How does a nanobody grip a surface that is both oily and charged? The site on this target, a SiaC family regulatory phosphoprotein domain-containing protein from the Bacteroidota/Chlorobiota group, is mostly helical and mixes hydrophobic side chains with many acids and a lysine. A binder has to cover the oily parts without burying charges that lack a partner.

Target sequence: MEVIKIIGTDDTPSVTLDAQNEIFEISGRSLPEDVAAFYEPILDWLDRYAEEPNEKTVFNFKLVYFNTASSKLILDILLKLEEMHEDDKEILIRWHFPEDDEDMEEAGEEYADIVEVPFEQVSYSLD

Starting nanobody (VHH): QVKLEESGGGLVQAGGSLRLSCAASGRTKSIFEMGWFRQTPGKERELVAAIIVLFKETHYADSVKGRFTISRDNAKSTVYLQMNSLKPEDTAVYYCAAEGLSKDDYYWGPGTQVTVSS

The predicted pose of the binder on its target:
Amino acid sequence: MEVIKIIGTDDTPSVTLDAQNEIFEISGRSLPEDVAAFYEPILDWLDRYAEEPNEKTVFNFKLVYFNTASSKLILDILLKLEEMHEDDKEILIRWHFPEDDEDMEEAGEEYADIVEVPFEQVSYSLD
Amino acid sequence: QVKLEESGGGLVQAGGSLRLSCAASGRTKSIFEMGWFRQTPGKERELVAAIIVLFKETHYADSVKGRFTISRDNAKSTVYLQMNSLKPEDTAVYYCAAEGLSKDDYYWGPGTQVTVSS
Repeated sequence: MEVIKIIGTDDTPSVTLDAQNEIFEISGRSLPEDVAAFYEPILDWLDRYAEEPNEKTVFNFKLVYFNTASSKLILDILLKLEEMHEDDKEILIRWHFPEDDEDMEEAGEEYADIVEVPFEQVSYSLD
Repeated sequence: QVKLEESGGGLVQAGGSLRLSCAASGRTKSIFEMGWFRQTPGKERELVAAIIVLFKETHYADSVKGRFTISRDNAKSTVYLQMNSLKPEDTAVYYCAAEGLSKDDYYWGPGTQVTVSS
């Protein structure tokens, strides 16, 4: 399985998808100019991963901001993970939010209400 | 595949109220946005109100602002259109619509007639 490593910018998240080392993380800010083009390789990677996923996948979201267009692609990611869970793979979504960010905390709660995958919300300090 | 079914249409006097419901069934988790359009004979369908499933953002046509309210029941995959202070100009077939995650995933209900008499 190839490794995806995308270095984030002020407007695009950092992404690491590495099945062998068990790293699945999207972090930072998501407001790319072409949201579909940014997320397409991630969604394609997940489709290939789903053919033979690891026994356990912990997928981490550590976003500090995302726009409405990105929220649609994040939901698409979550539903692909749910399909793996429905096929008896162990999937855990870890939604990290800054401890004083009520909007990011609420966003995690709304996604958790939609998907039927183990979903854990974790606060962290920005300092 | 998503199926949409409207209900709540009918005949009402000007100034009255109606509540439309749209129940979605099938792969409803992939629905990103739902809304209501209306059409009078000889005209194109026009947007009335829409709600984005996440964050509950709403949008209304100028002609209905302050009179119509769109809302959603998360547990039932159902959207409502509360129509108050109805005018004869609101007479139309009202269609529920849903947009899925893919660019071509648009779904329509069969429509329900709303008639507002003077």

All structures and outcomes here come from computer prediction, not from experiment. Residues are numbered sequentially along each chain, not by an antibody scheme. Each step edits the binder and is compared with the current lead, initially the starting design.

Step 1 changes binder K29 in CDR1, which rests on the target's L79 and forms salt bridges with E82 and E116, and binder K56 in CDR2, which pairs with the target's E110. What's the likely effect of K29H+K56N?

Prediction: Likely a loss in binding. The model finds no reliable placement for this variant. Removing positive charge opposite acids is a plausible cause, though neither edit can be blamed alone.

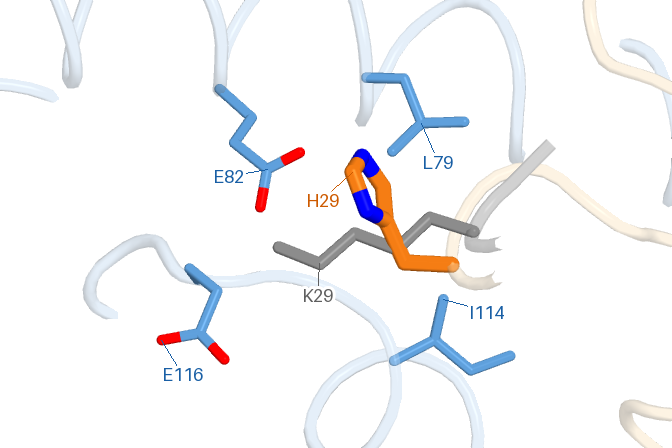
K29H near the target's L79, E82, I114 and E116, with the old side chain gray, the new one orange and target residues blue. These views use one predicted model apiece and draw its polar contacts as dashes; the text follows the consensus of the predictions, so the two can differ.

Step 2 turns to S30 in CDR1, which only grazes the target's L79. Is S30Y a gain, a loss or a wash?

Prediction: A gain, and S30Y joins the lead. The tyrosine settles against L79, probably covering hydrophobic surface that serine is too small to reach.

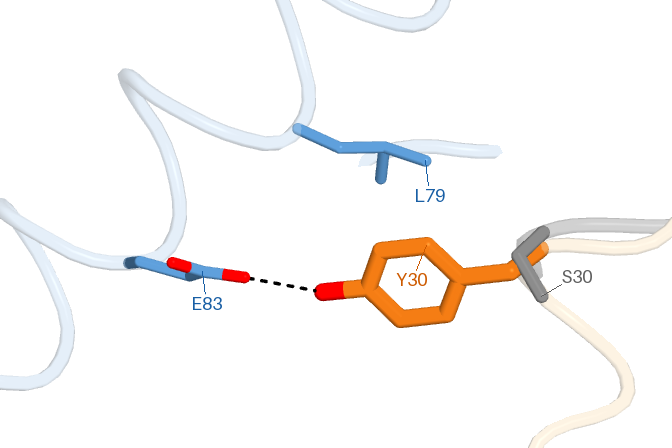
S30Y beside the target's L79 and E83.

In step 3, binder K29 lies against the target's L79 and pairs with E82. Should K29R be expected to gain binding?

Prediction: No, it loses binding. Arginine bridges to the target's E82 and E116, rests on E116 and hydrogen-bonds to the I114 backbone, but leaves L79. That lost packing may matter, yet the contacts do not clearly explain the result.

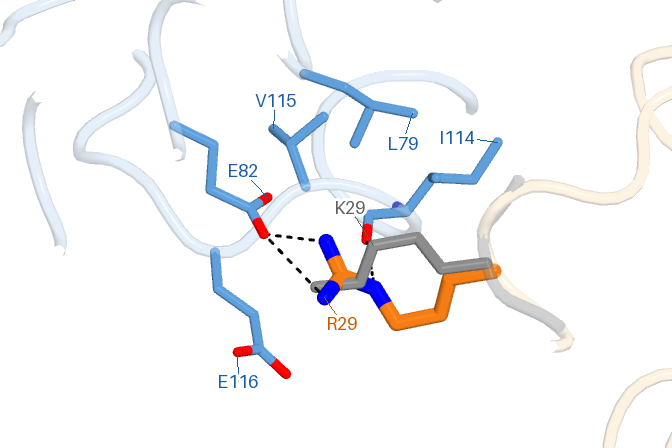
K29R with the target's L79, E82, I114, V115 and E116.

Step 4 alters binder Y30, on the target's L79, and F55 in CDR2, which nestles among the target's F66, S71, A107 and Y111. Is Y30F+F55G a stronger predicted binder than the current lead?

Prediction: No, much weaker. No dependable binding geometry emerges. Stripping a whole ring from a hydrophobic patch seems the likelier cause, but the tyrosine hydroxyl disappears at the same time.

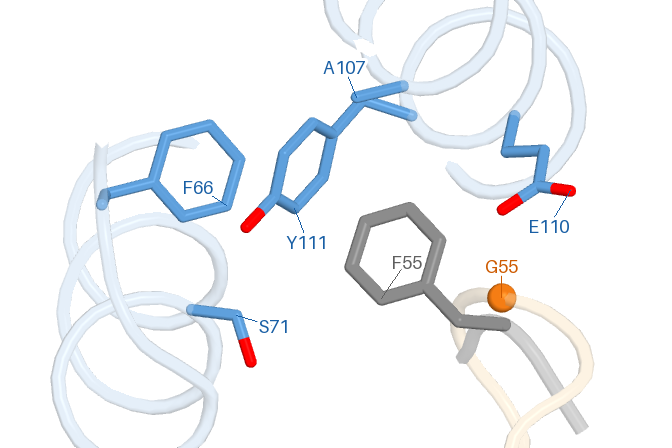
F55G with the target's F66, S71, A107, E110 and Y111.

Step 5 concerns F32 in CDR1, whose ring lies against the target's K72. Good or bad for binding: F32V?

Prediction: Bad. Valine still touches K72, but presumably covers less of the lysine's hydrocarbon stem, and it has no aromatic face to offer the charged tip.

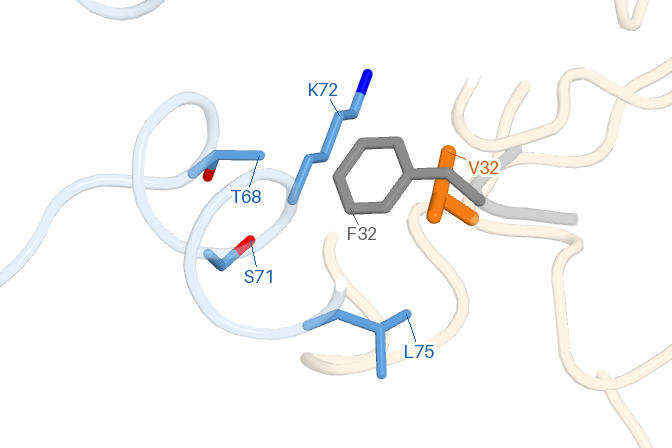
F32V with the target's T68, S71, K72 and L75.

Step 6 revisits binder F55, seated against the target's F66, S71, A107 and Y111. What's the likely effect of F55M?

Prediction: Likely weaker binding. Methionine touches the target's F66, T68 and S71 but gives up A107 and Y111, and a new salt bridge from binder K56 to the target's E106 does not compensate. A flexible chain probably fills this patch less well than a flat ring.

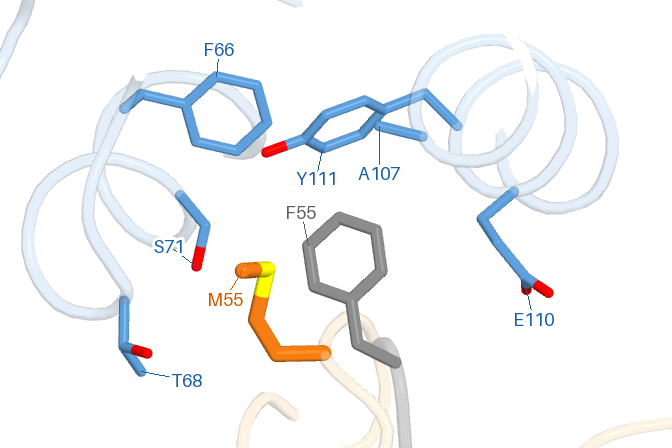
F55M among the target's F66, T68, S71, A107, E110 and Y111.

Step 7 moves to L101 in CDR3, which contacts the target's K72, L75 and D76. A quick check on L101V: gain, loss or wash?

Prediction: A large gain, and L101V is carried forward. Valine sits on the target's L75, D76 and L79, while binder R27 picks up a salt bridge to the target's E83. The shorter side chain may let the nanobody seat more snugly along this helix.

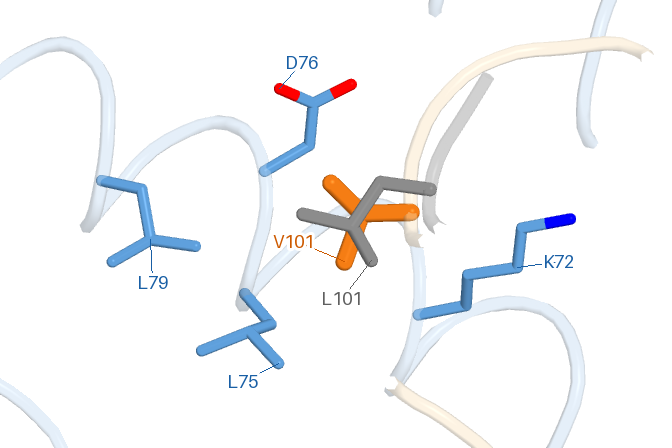
L101V against the target's K72, L75, D76 and L79.

Step 8 enlarges binder F32, which leans on the target's K72, and G100 in CDR3, which merely brushes it. Should F32W+G100V count as a gain-of-binding variant?

Prediction: No, it loses heavily. Tryptophan spreads over the target's S71, K72 and L75, while V100 remains marginal. Elsewhere, binder F55 leaves the target's F66 and A107, and binder V101 leaves L79. The combined bulk seems to lever those residues out of place.

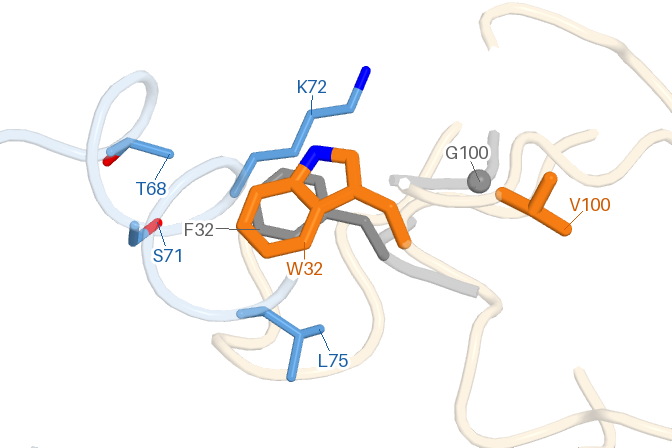
F32W+G100V with the target's T68, S71, K72 and L75.

Step 9 takes S102 in CDR3, in only glancing contact with the target's K72. Does S102Y bind more strongly than the current lead?

Prediction: No, more weakly. The tyrosine rests on the target's D76 and hydrogen-bonds to E83, but the salt bridges from binder R27 to E83 and from binder K29 to the target's E116 disappear. The new contacts apparently cost more than they add.

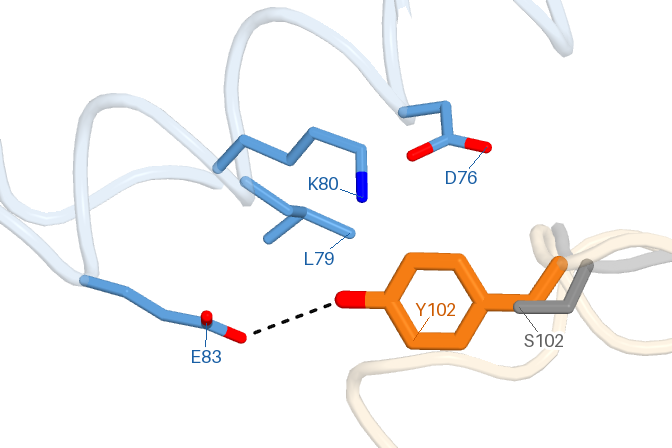
S102Y near the target's D76, L79, K80 and E83.

Step 10 tests L54 in CDR2, tucked against the target's E110, Y111 and I114. Good or bad for binding: L54W?

Prediction: Bad. Tryptophan keeps only I114. Binder F55 also comes off the target's F66 and A107, and binder K29 loses the target's E116, suggesting that the ring is too large for the space leucine fills.

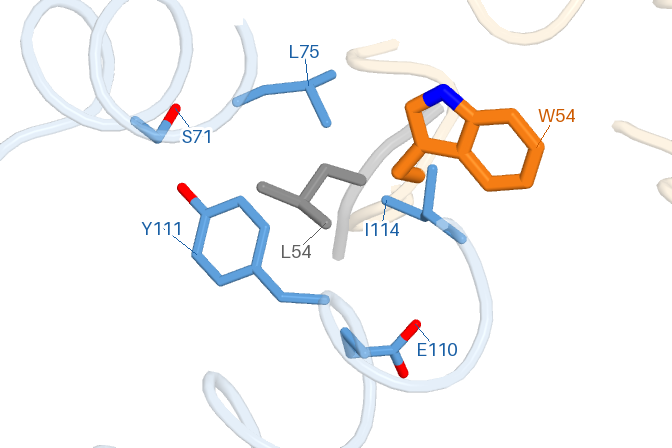
L54W with the target's S71, L75, E110, Y111 and I114.

Step 11 replaces R27 in CDR1, the salt-bridge partner of the target's E83. What's the likely effect of R27Y?

Prediction: Likely a large loss. Tyrosine makes no lasting contact, binder K29 parts from the target's E116, and binder V101 from L79. The charge pair probably helps hold this whole edge of the interface down.

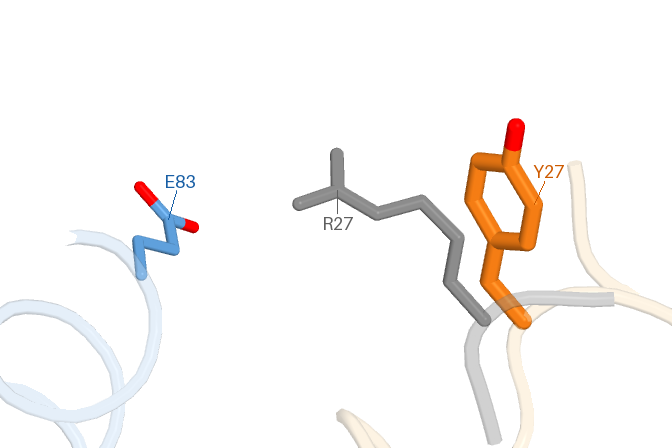
R27Y opposite the target's E83.

Step 12 changes I52 and E57 in CDR2. The isoleucine hardly reaches the target's T68, and the glutamate hydrogen-bonds to it. Is I52G+E57R a gain, a loss or a wash?

Prediction: A gain, and both edits enter the lead. G52 stays clear of the target, while R57 lies against T68. Binder F55 adds a backbone hydrogen bond to the target's E110, and binder K29 trades the target's L79 and E116 for a salt bridge to E86. Extra room in the loop or a better charge match to an acidic surface could be responsible, but the edits are not tested separately.

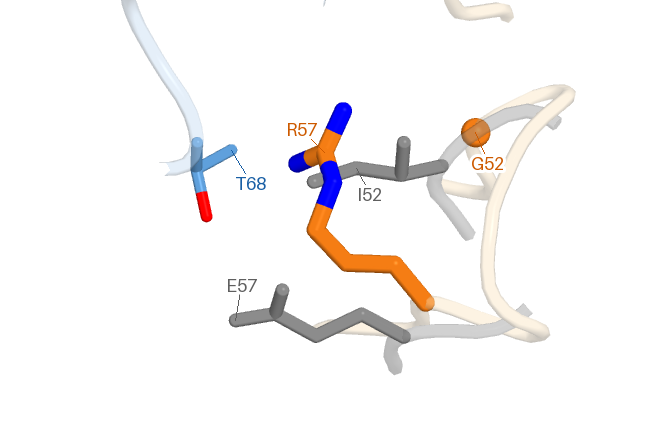
I52G+E57R beside the target's T68.

In step 13, binder Y30 lies across the target's L79 and E83 and hydrogen-bonds to E83, while binder F32 rests on the target's K72. Should Y30N+F32I be expected to gain binding?

Prediction: No, it loses a great deal. The complex can no longer be modelled with confidence. Removing both CDR1 rings probably takes away too much packing, though each one's share is unknown.

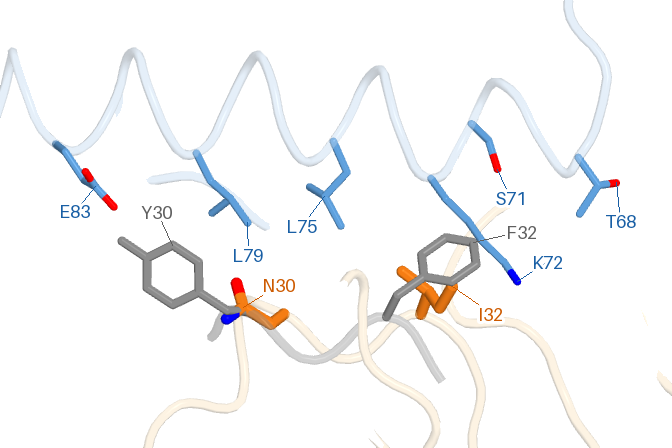
Y30N+F32I with the target's T68, S71, K72, L75, L79 and E83.

Step 14 looks at binder K56, which by now has no persistent contact with the target. Is K56G a stronger binder than the current lead?

Prediction: No, about equivalent, so the lead keeps its lysine. Glycine makes no stable contact either, and this side chain appears dispensable in the present arrangement.

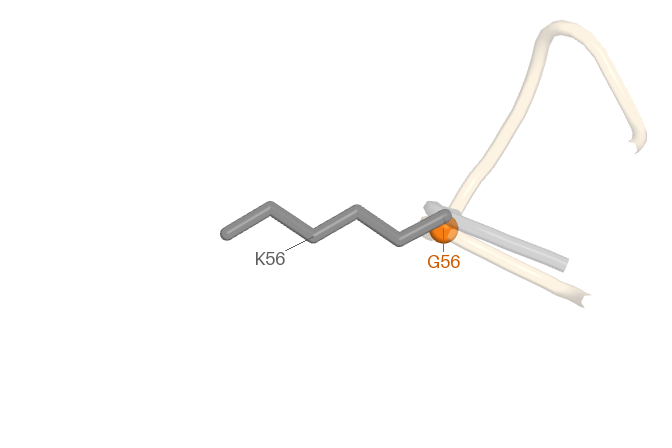
K56G, with no target residue close enough to be drawn.

Step 15 reverses the charge of E99 in CDR3, which forms a salt bridge with the target's K72. Good or bad for binding: E99R?

Prediction: Very bad. The model cannot settle on a bound position, most likely because attraction to K72 becomes repulsion. An acid-rich target does not welcome positive charge everywhere.

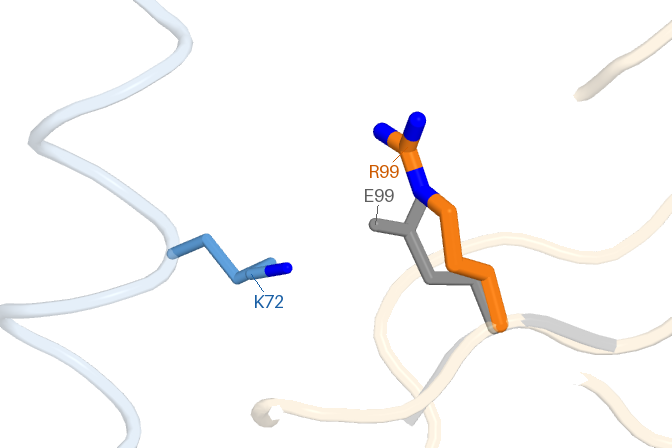
E99R near the target's K72, with the variant laid onto the earlier design's pose.

Step 16 returns to binder K29, now paired with the target's E82 and E86. What's the likely effect of K29P?

Prediction: Likely a severe loss, with no trustworthy complex to inspect. Proline cannot form salt bridges, and its constrained backbone may also reshape CDR1.

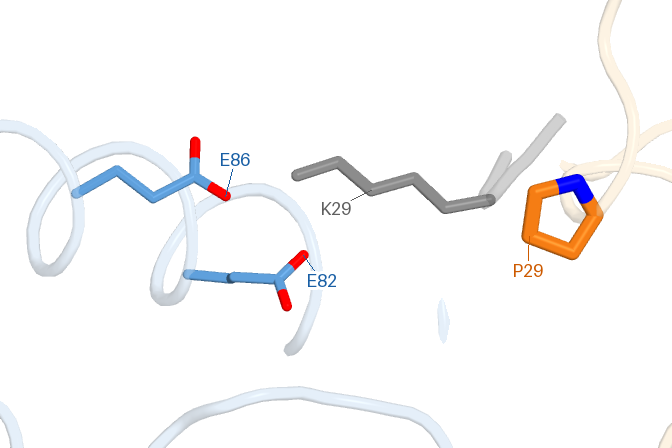
K29P with the target's E82 and E86.

Step 17 adds a carbon to binder V101, which sits on the target's L75, D76 and L79. Gain, loss or wash for V101I?

Prediction: A loss. Isoleucine keeps L75 and D76 but misses L79, although the backbone of binder G100 gains a hydrogen bond to the target's K72. Leucine misses L79 too, so size seems to be what sets valine apart.

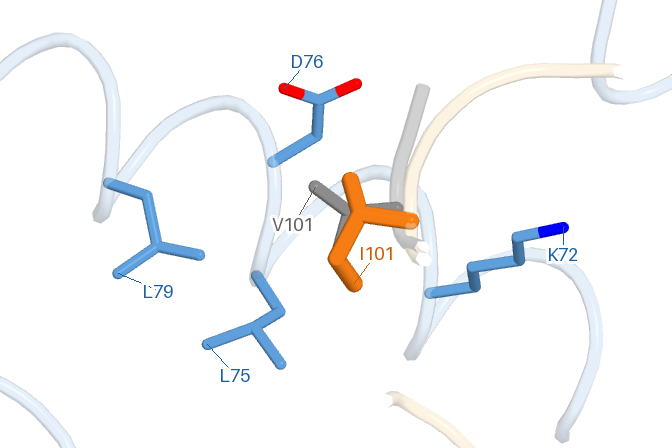
V101I against the target's K72, L75, D76 and L79.

Step 18 edits binder Y30, which covers the target's L79 and E83 and hydrogen-bonds to E83, along with binder F32, on the target's K72. Should Y30V+F32Y count as a gain-of-binding variant?

Prediction: No, it loses binding. V30 scarcely reaches L79. Y32 stays on K72 and hydrogen-bonds to the target's S71 and T68 backbone, while binder K29 gains packing on the target's E82 and a salt bridge to E116. These additions may fail to repay the missing ring at position 30, though the edits cannot be judged individually.

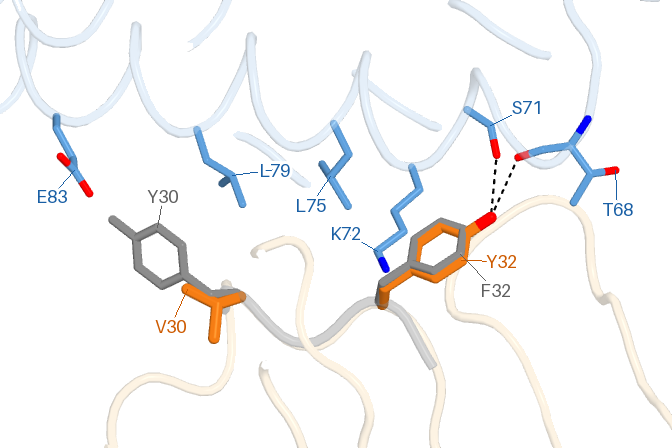
Y30V+F32Y with the target's T68, S71, K72, L75, L79 and E83.

The best design overall is the lead from step 12, carrying S30Y+I52G+E57R+L101V. It has a confidently modelled interface and is predicted to bind far better than the start.

Final sequence: QVKLEESGGGLVQAGGSLRLSCAASGRTKYIFEMGWFRQTPGKERELVAAIGVLFKRTHYADSVKGRFTISRDNAKSTVYLQMNSLKPEDTAVYYCAAEGVSKDDYYWGPGTQVTVSS

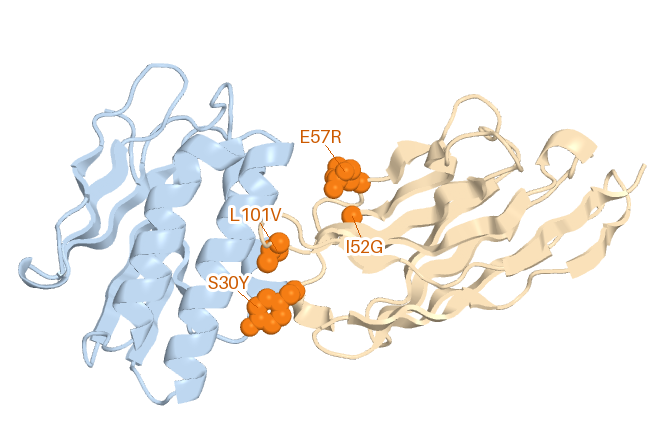
The whole final complex, with the target pale blue, the binder pale orange and side chains that differ from the start as orange spheres.

So what does this target want from a binder? The predictions favor charges matched to their immediate neighbors: arginine at binder position 27 for the target's E83, lysine in particular at 29 for E82 and E86, and glutamate at 99 for K72. They favor aromatic rings as well, with tyrosine at 30 over the target's L79 and E83, phenylalanine at 32 on K72, and phenylalanine at 55 against F66, A107 and E110.

The aliphatic contacts appear sensitive to size. Leucine at binder position 54 suits the target's E110, Y111 and I114, and valine at 101 suits L75, D76 and L79. Glycine at 52 and arginine at 57, beside the target's T68, are supported only as a pair, while the side chain at 56 seems to matter little.

The predictions argue against removing or reversing the charges at 27, 29 and 99, giving up the rings, or adding bulk at 54, 101 or 102. A side chain that makes new contacts can still lower predicted binding, especially when it displaces those made elsewhere.